User: How can a nanobody grip a patch of exposed carboxylates and backbone, groups that water already satisfies well? The target is a secreted protein from Streptomyces.

Target sequence: MRLRRALLTLASALTLALSVSTSAYAEATGNFSYFADDNGVAVQHKLDDPPLNECVDVADDETVYVYKVQNTTDAYADVYENLTCGGTKTTLAPLSDEQPETLHIRSVRFRPTSTS

Starting nanobody: QVQLQESGGGLVQPGGSLRLSCAASGRTTRPYGMGWFRQAPGKGREFVASISGSGGSTDYTDSVKGRFTISRDNAKNTMYLQMNNLKPEDTATYYCARGGSTTPSRRESNYLHWGQGTQVTVSS

Structure prediction before any mutation:
Amino acid sequence: MRLRRALLTLASALTLALSVSTSAYAEATGNFSYFADDNGVAVQHKLDDPPLNECVDVADDETVYVYKVQNTTDAYADVYENLTCGGTKTTLAPLSDEQPETLHIRSVRFRPTSTS
Amino acid sequence: QVQLQESGGGLVQPGGSLRLSCAASGRTTRPYGMGWFRQAPGKGREFVASISGSGGSTDYTDSVKGRFTISRDNAKNTMYLQMNNLKPEDTATYYCARGGSTTPSRRESNYLHWGQGTQVTVSS
Repeated sequence: MRLRRALLTLASALTLALSVSTSAYAEATGNFSYFADDNGVAVQHKLDDPPLNECVDVADDETVYVYKVQNTTDAYADVYENLTCGGTKTTLAPLSDEQPETLHIRSVRFRPTSTS
Repeated sequence: QVQLQESGGGLVQPGGSLRLSCAASGRTTRPYGMGWFRQAPGKGREFVASISGSGGSTDYTDSVKGRFTISRDNAKNTMYLQMNNLKPEDTATYYCARGGSTTPSRRESNYLHWGQGTQVTVSS
């Protein structure tokens, strides 16, 4: 009776601490790269270990777009025509090749390959 | 076209205080996560503090916890860094940055827009 109550309370505290730690930093691993024009010059940008399940706006505003996107993360990259993950979606597989210059996007959301 | 402008840097004695401001301009109403980074001469740029788009969640590097406070006023599109009990090792150029989502990051590569920086010098 006494030992079982003490063990349960200690185990509960430890479990909660570990759970909070791991859930705060859900990220993909790897890089997502793209090109944007800066004063008429193509400049490469990249996101390192981007967040999972969060829409990221990669274009400055609705009047511009980014291109030659490449998903070298371990997650799916759902890329979107519009800001805030709106409009036409194209899904890029993990570790996929650079996309054609004709694919123009403004936002991206990274989705895990498995829940287990 | 997002533009970020830092202000409020300067020379201060150890133990003193400074308040940095970062004014954001451009065509957006979405409250993106923002952060402060700093770079001392001859060193890489390092994370200082970040704040969520709503202002409800903050994060700090260990060396500034309890001394620095990040805040924002979304009505003014301005982020602040209150720096108290300043030390010589806080001497650096301080940069503000804005991300592409409401969730901030410690990783500088996840910030898409950067200010030009403001100098903070802590010296007796």

Advisor: It has to repay the cost of displacing that water with hydrogen bonds, charge pairs and nonpolar contact. The site spans a strand, K46 to D48, and loops that include E54 to E62. The binder's CDR1 initially faces target D57 and E62, while CDR3 reaches from D48 to D60. Numbering is sequential along each chain, not an antibody scheme. All structures and binding effects here come from computation rather than laboratory measurement.

User: With the starting design as the current lead, what does G100->F/L112->K do in the binder's CDR3?

Advisor: Predicted affinity decreases sharply. Binder G100 shares a backbone-to-backbone hydrogen bond with target D57, and L112 only grazes target Y34, L47, D57 and V58. The variant has no reliably modelled binding position, and the blame cannot be divided between its replacements.

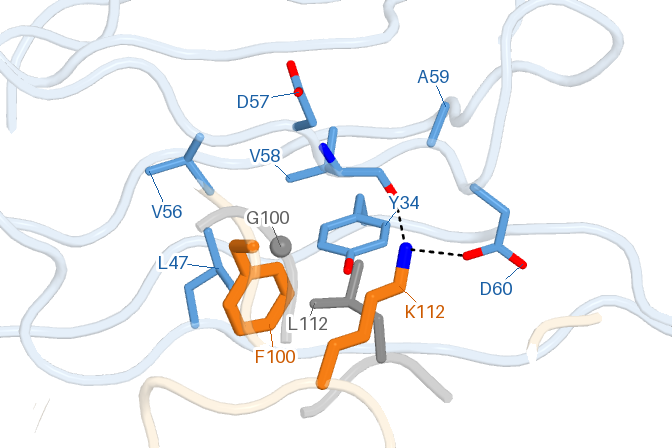
G100->F/L112->K near target Y34, L47 and V56 to D60, with old side chains gray, new ones orange and target residues blue. Throughout, dashed lines are the polar contacts of just the one model drawn; a bond that most other predictions lack is treated as absent in the text.

User: What about the smaller step G100->S?

Advisor: This is predicted to be strongly deleterious. Serine retains the backbone groups that bond to target D57, yet no dependable complex emerges. Glycine may allow a local geometry that serine disturbs.

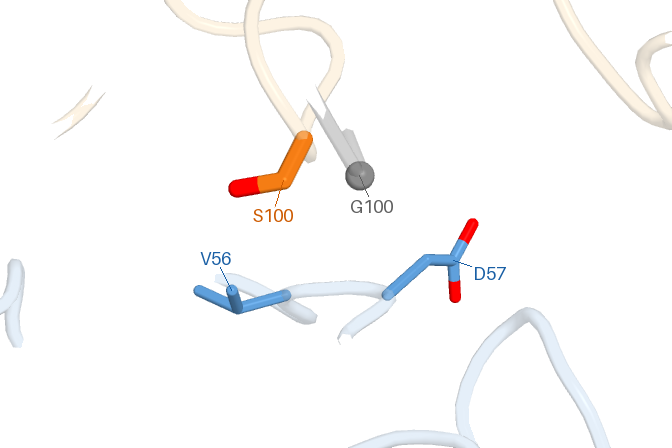
G100->S beside target V56 and D57.

User: How does R27->V/N110->Y fare?

Advisor: Predicted affinity decreases. In CDR1, binder R27 forms a salt bridge with target E62, which valine cannot make. In CDR3, N110 hydrogen-bonds to the backbone of target D48. The variant's placement is uncertain, and either replacement could be responsible.

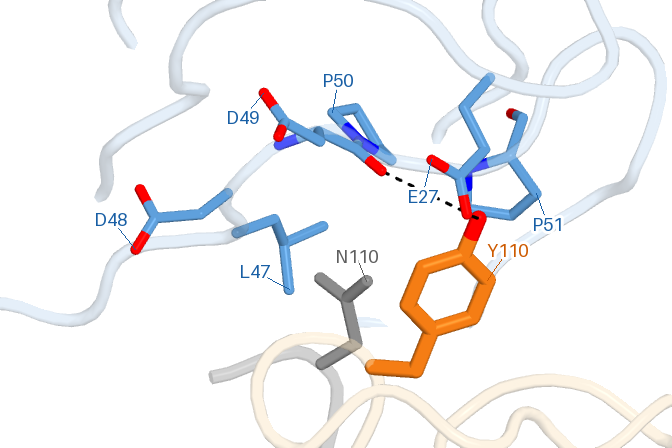
N110->Y with target E27 and L47 to P51.

User: And S109->K in CDR3?

Advisor: The replacement is predicted to be deleterious. Binder S109 hydrogen-bonds to both the backbone and side chain of target D48. The lysine variant cannot be placed with confidence, but a long, flexible cation is probably a poor substitute for a short hydroxyl so near the strand.

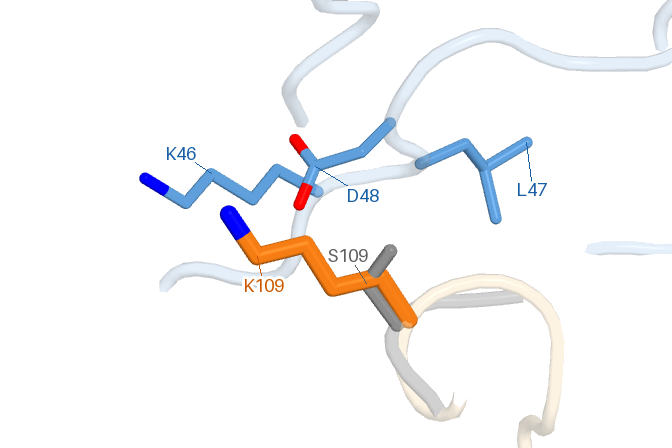
S109->K, overlaid on the earlier design's pose, by target K46, L47 and D48.

User: What happens with N110->R?

Advisor: There is a large decrease in predicted affinity, with no trustworthy binding arrangement. The asparagine's partner is the backbone of target D48, so the length and shape of its amide may matter more than attraction to nearby acids.

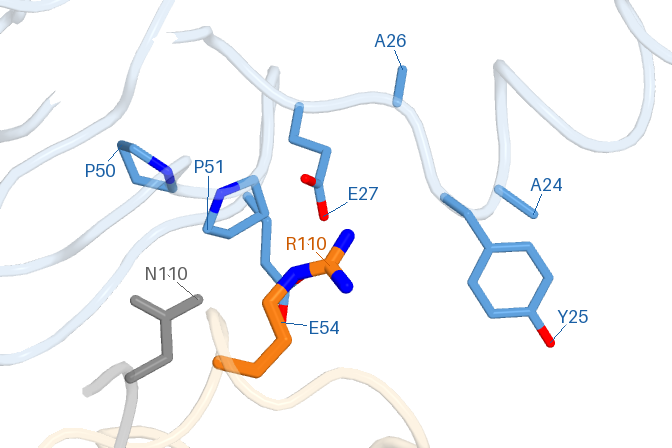
N110->R with target A24 to E27, P50, P51 and E54.

User: And G100->D?

Advisor: It is predicted to be highly deleterious, and the complex is again poorly defined. A carboxylate next to target D57 could be repelled, although the neutral serine's result suggests that charge is not the whole explanation.

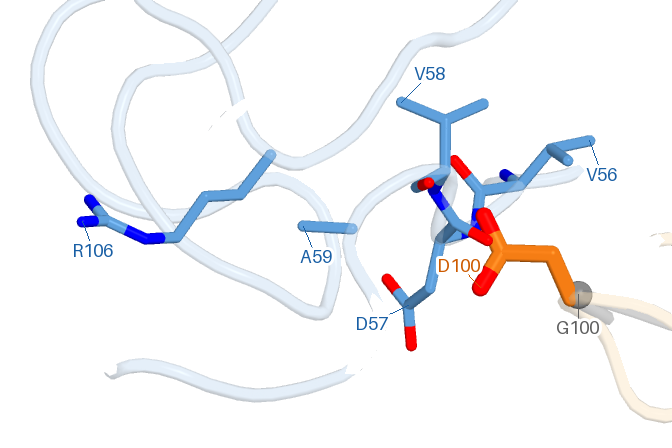
G100->D, overlaid on the earlier design's pose, with target V56 to A59 and R106.

User: What does Y32->K/S101->F do across CDR1 and CDR3?

Advisor: Predicted affinity increases, making this variant the current lead. Binder S101 lies against target V56, whereas F101 covers P51, E54 and V56, plausibly burying more nonpolar surface. Binder Y32 hydrogen-bonds to target D57 and rests on it, while K32 only brushes it.

The binder also shifts. Its R30 loses the links to target C55 and D57, T102 engages target E54 more fully, and Q1 meets target D61. The phenylalanine is a tempting explanation, but neither replacement is tested alone.

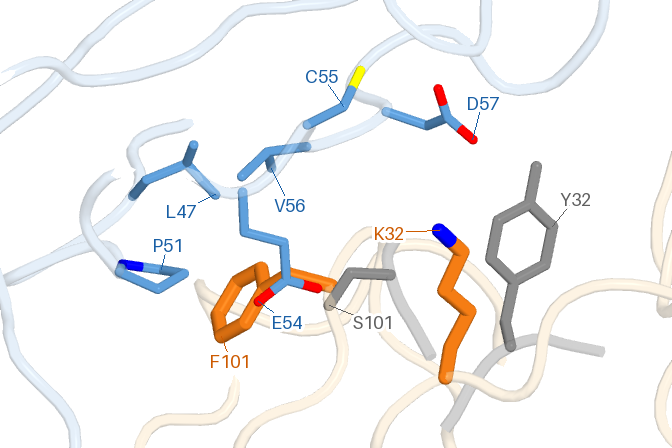
Y32->K/S101->F among target L47, P51 and E54 to D57.

User: Building on that, what about R107->S in CDR3?

Advisor: This is predicted to be beneficial and joins the current lead. Binder R107 rests against target D48 and forms a salt bridge with D49. Serine gives up the bridge but hydrogen-bonds to D48, and binder S109 gains a bond to the backbone of target K46. A compact side chain may let the loop settle against the strand, outweighing an exposed charge pair.

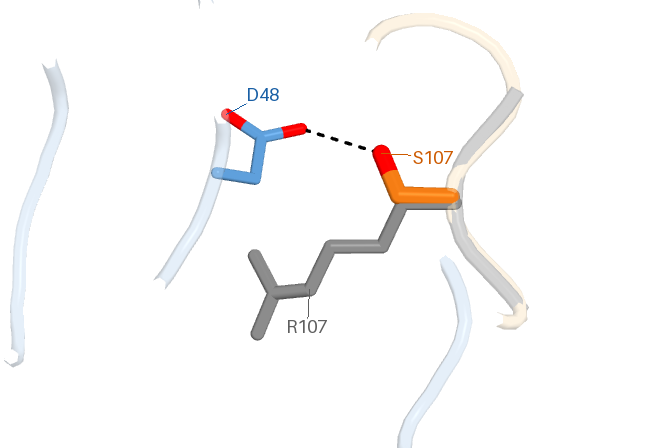
R107->S at target D48, with the old binder overlaid on the new pose.

User: How does L112->K behave by itself?

Advisor: It is predicted to be neutral, so leucine stays. Binder L112 contacts target V58, while lysine bonds to the backbone of D57 and pairs with D60. However, the binder moves, losing G100's backbone bond, the salt bridge that R27 now makes with target D57, and R30's contact with target T84. Gains and losses appear to cancel.

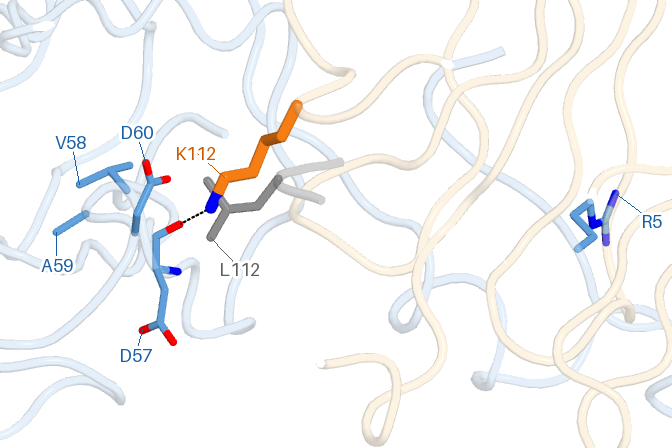
L112->K with target R5 and D57 to D60.

User: What about N110->D?

Advisor: Predicted affinity decreases steeply, and no reliable docked structure remains. Aspartate is about the size of asparagine but lacks its side-chain hydrogen-bond donor. That probably costs the bond to the backbone of target D48, while adding negative charge near an acid.

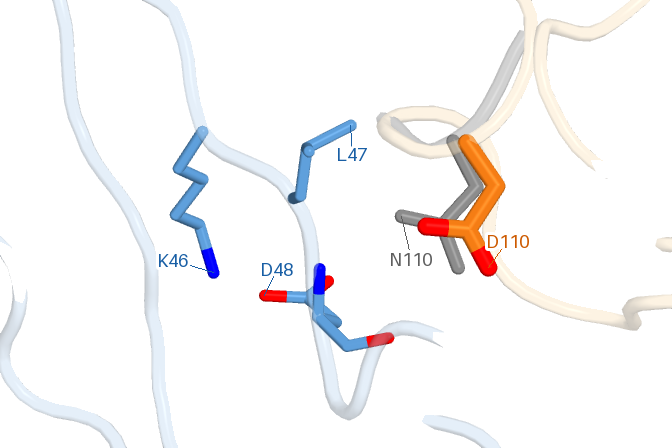
N110->D, overlaid on the earlier design's pose, beside target K46, L47 and D48.

User: And G100->Y?

Advisor: The variant is predicted to be strongly deleterious. Tyrosine lies against target L47 and P51, but the binder shifts and the backbone bond to target D57 disappears. Binder R27, R30 and T103 also lose their contacts with target D57, T84 and Y25, respectively. The ring seems to find its place at the expense of the surrounding interface.

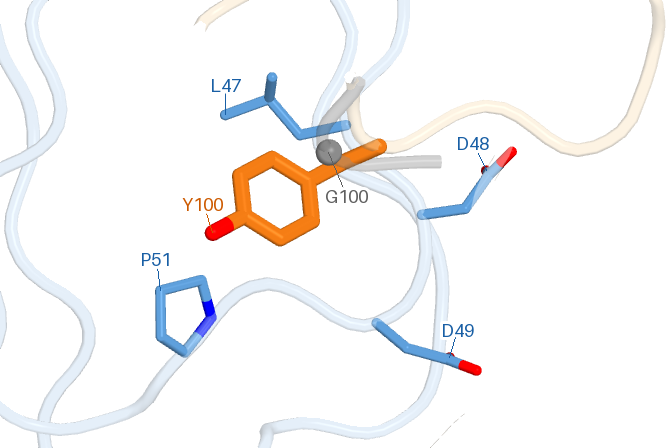
G100->Y with target L47, D48, D49 and P51, the old binder overlaid on the new pose.

User: What comes of T29->I/S54->N, in CDR1 and CDR2?

Advisor: Predicted affinity is essentially unchanged, and the pair is not kept. Neither binder position has a lasting contact with the target before or after replacement.

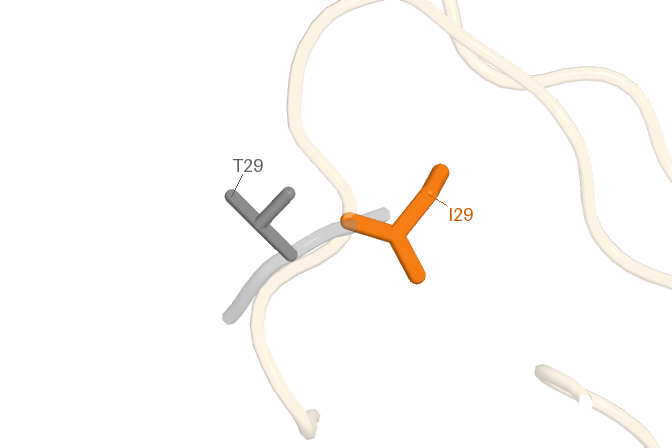
T29->I, with no target residue near enough to draw.

User: How does G100->H compare?

Advisor: Histidine is predicted to be neutral, and the current lead keeps glycine. H100 still hydrogen-bonds to the backbone of target D57, adds a bond to Y34, and contacts L47 and V56. Binder F101 also reaches target L47 and P50. In exchange, binder R27, R30 and S109 lose their links to target D57, T84 and K46. Size alone therefore cannot explain this position, and keeping a bond to the D57 backbone may be what counts.

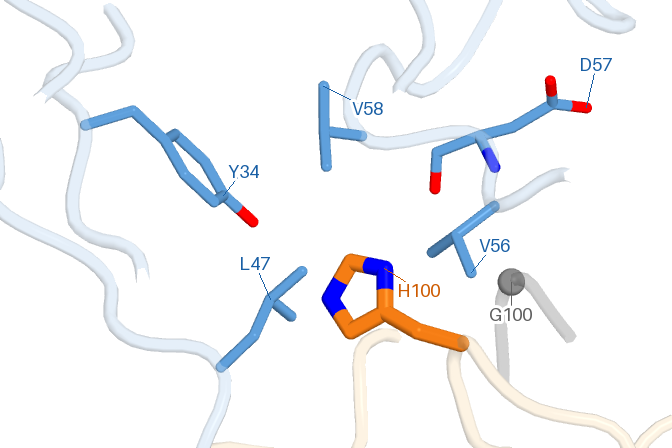
G100->H among target Y34, L47, V56, D57 and V58.

User: What about the neighbouring G99->L?

Advisor: Predicted affinity increases, and this becomes the current lead. Neither glycine nor leucine makes a steady contact with the target, so the contacts do not explain the gain. Leucine might support or stiffen the base of CDR3, but that is conjecture.

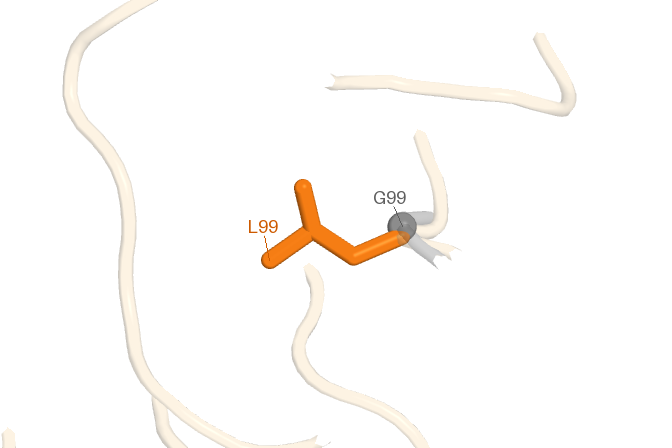
G99->L, with no target residue within drawing range.

User: With L99 in place, what does G100->S do?

Advisor: It is again predicted to be highly deleterious. Serine only skims target L47, V56 and D57, and the backbone bond is gone. So is the salt bridge that binder K32 makes with target D57 in the current lead. This supports the inference that position 100 governs how the binder sits on D57.

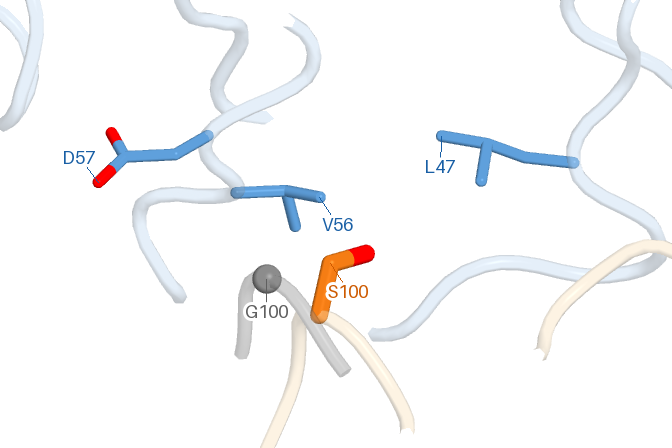
G100->S near target L47, V56 and D57.

User: And S57->Y/N110->T?

Advisor: Predicted affinity decreases greatly. In CDR2, binder S57 hydrogen-bonds to target Y25 and nestles against it, whereas tyrosine hardly reaches it. Binder N110 lies on target L47 and D48 and bonds to the D48 backbone, but threonine makes only glancing contact. Binder S107 loses its bond to D48 too. Both sites weaken, so neither replacement can be singled out.

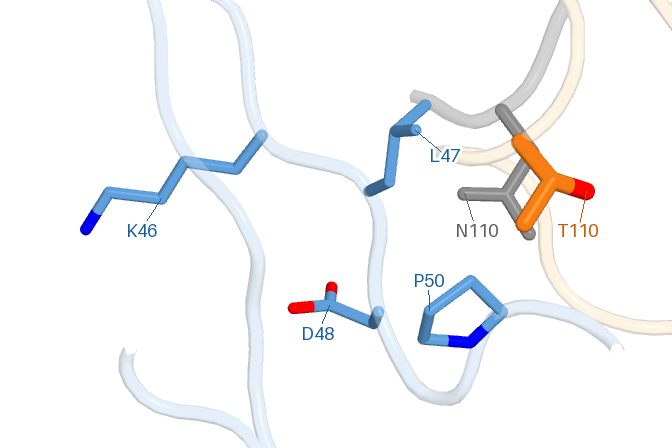
N110->T beside target K46, L47, D48 and P50.

User: What does T29->S do?

Advisor: It is predicted to be neutral and is not carried forward. Both side chains stay clear of steady target contact, so removing a methyl group apparently matters little.

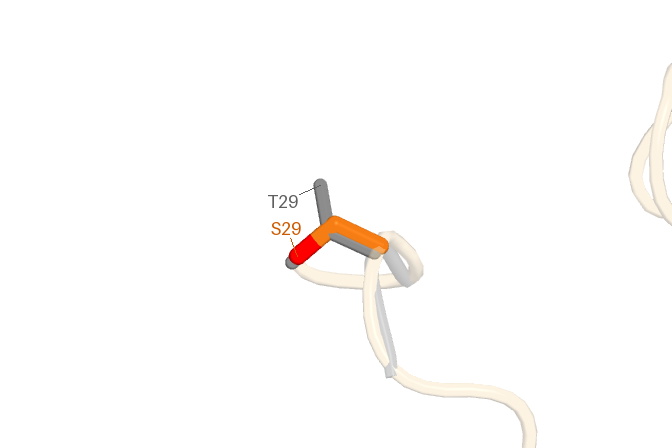
T29->S, with the old binder overlaid on the new pose and no target residue close enough to show.

User: Which design is best overall?

Advisor: The one carrying Y32->K/G99->L/S101->F/R107->S. Its predicted affinity is far higher than the starting design's, and its interface is modelled with confidence.

Final nanobody: QVQLQESGGGLVQPGGSLRLSCAASGRTTRPKGMGWFRQAPGKGREFVASISGSGGSTDYTDSVKGRFTISRDNAKNTMYLQMNNLKPEDTATYYCARLGFTTPSRSESNYLHWGQGTQVTVSS

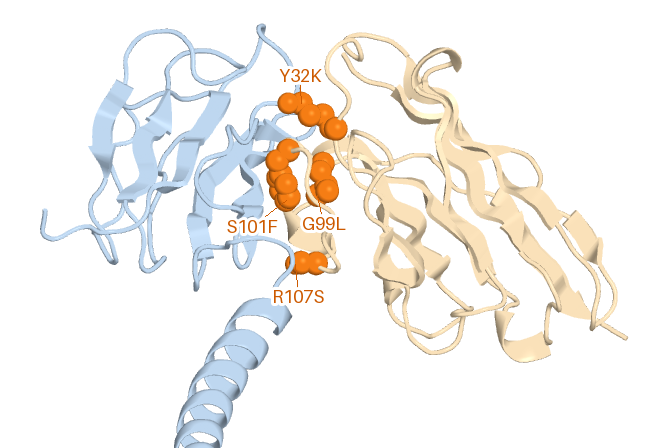
The whole final complex, with the target pale blue, the binder pale orange and side chains that differ from the start as orange spheres.

User: So what does this target want from a binder?

Advisor: The predictions favor a CDR3 fitted closely to the target's backbone. Binder G100 bonds to the backbone of target D57, with R27 and K32 pairing with that residue's carboxylate. Along the target's K46 to D48 strand, they favor short, neutral hydrogen-bonding side chains: binder S107, S109 and N110.

Between these anchors, the best design lays aromatic F101 over target P51, E54 and V56, with T102 bonding to E54. At the edges, binder S57, T103 and P104 meet target Y25, L112 covers target D57 to A59, and H113 bonds to target D60. Leucine is favored at binder position 99 despite making no steady contact, while position 29 appears tolerant.

The predictions argue against serine, aspartate or tyrosine at binder position 100, where only histidine matches glycine, and against arginine or aspartate at 110. They also discourage adding cations simply because the surface is acidic: lysine is unfavorable at 109 and brings no gain at 112, and serine outperforms arginine at 107.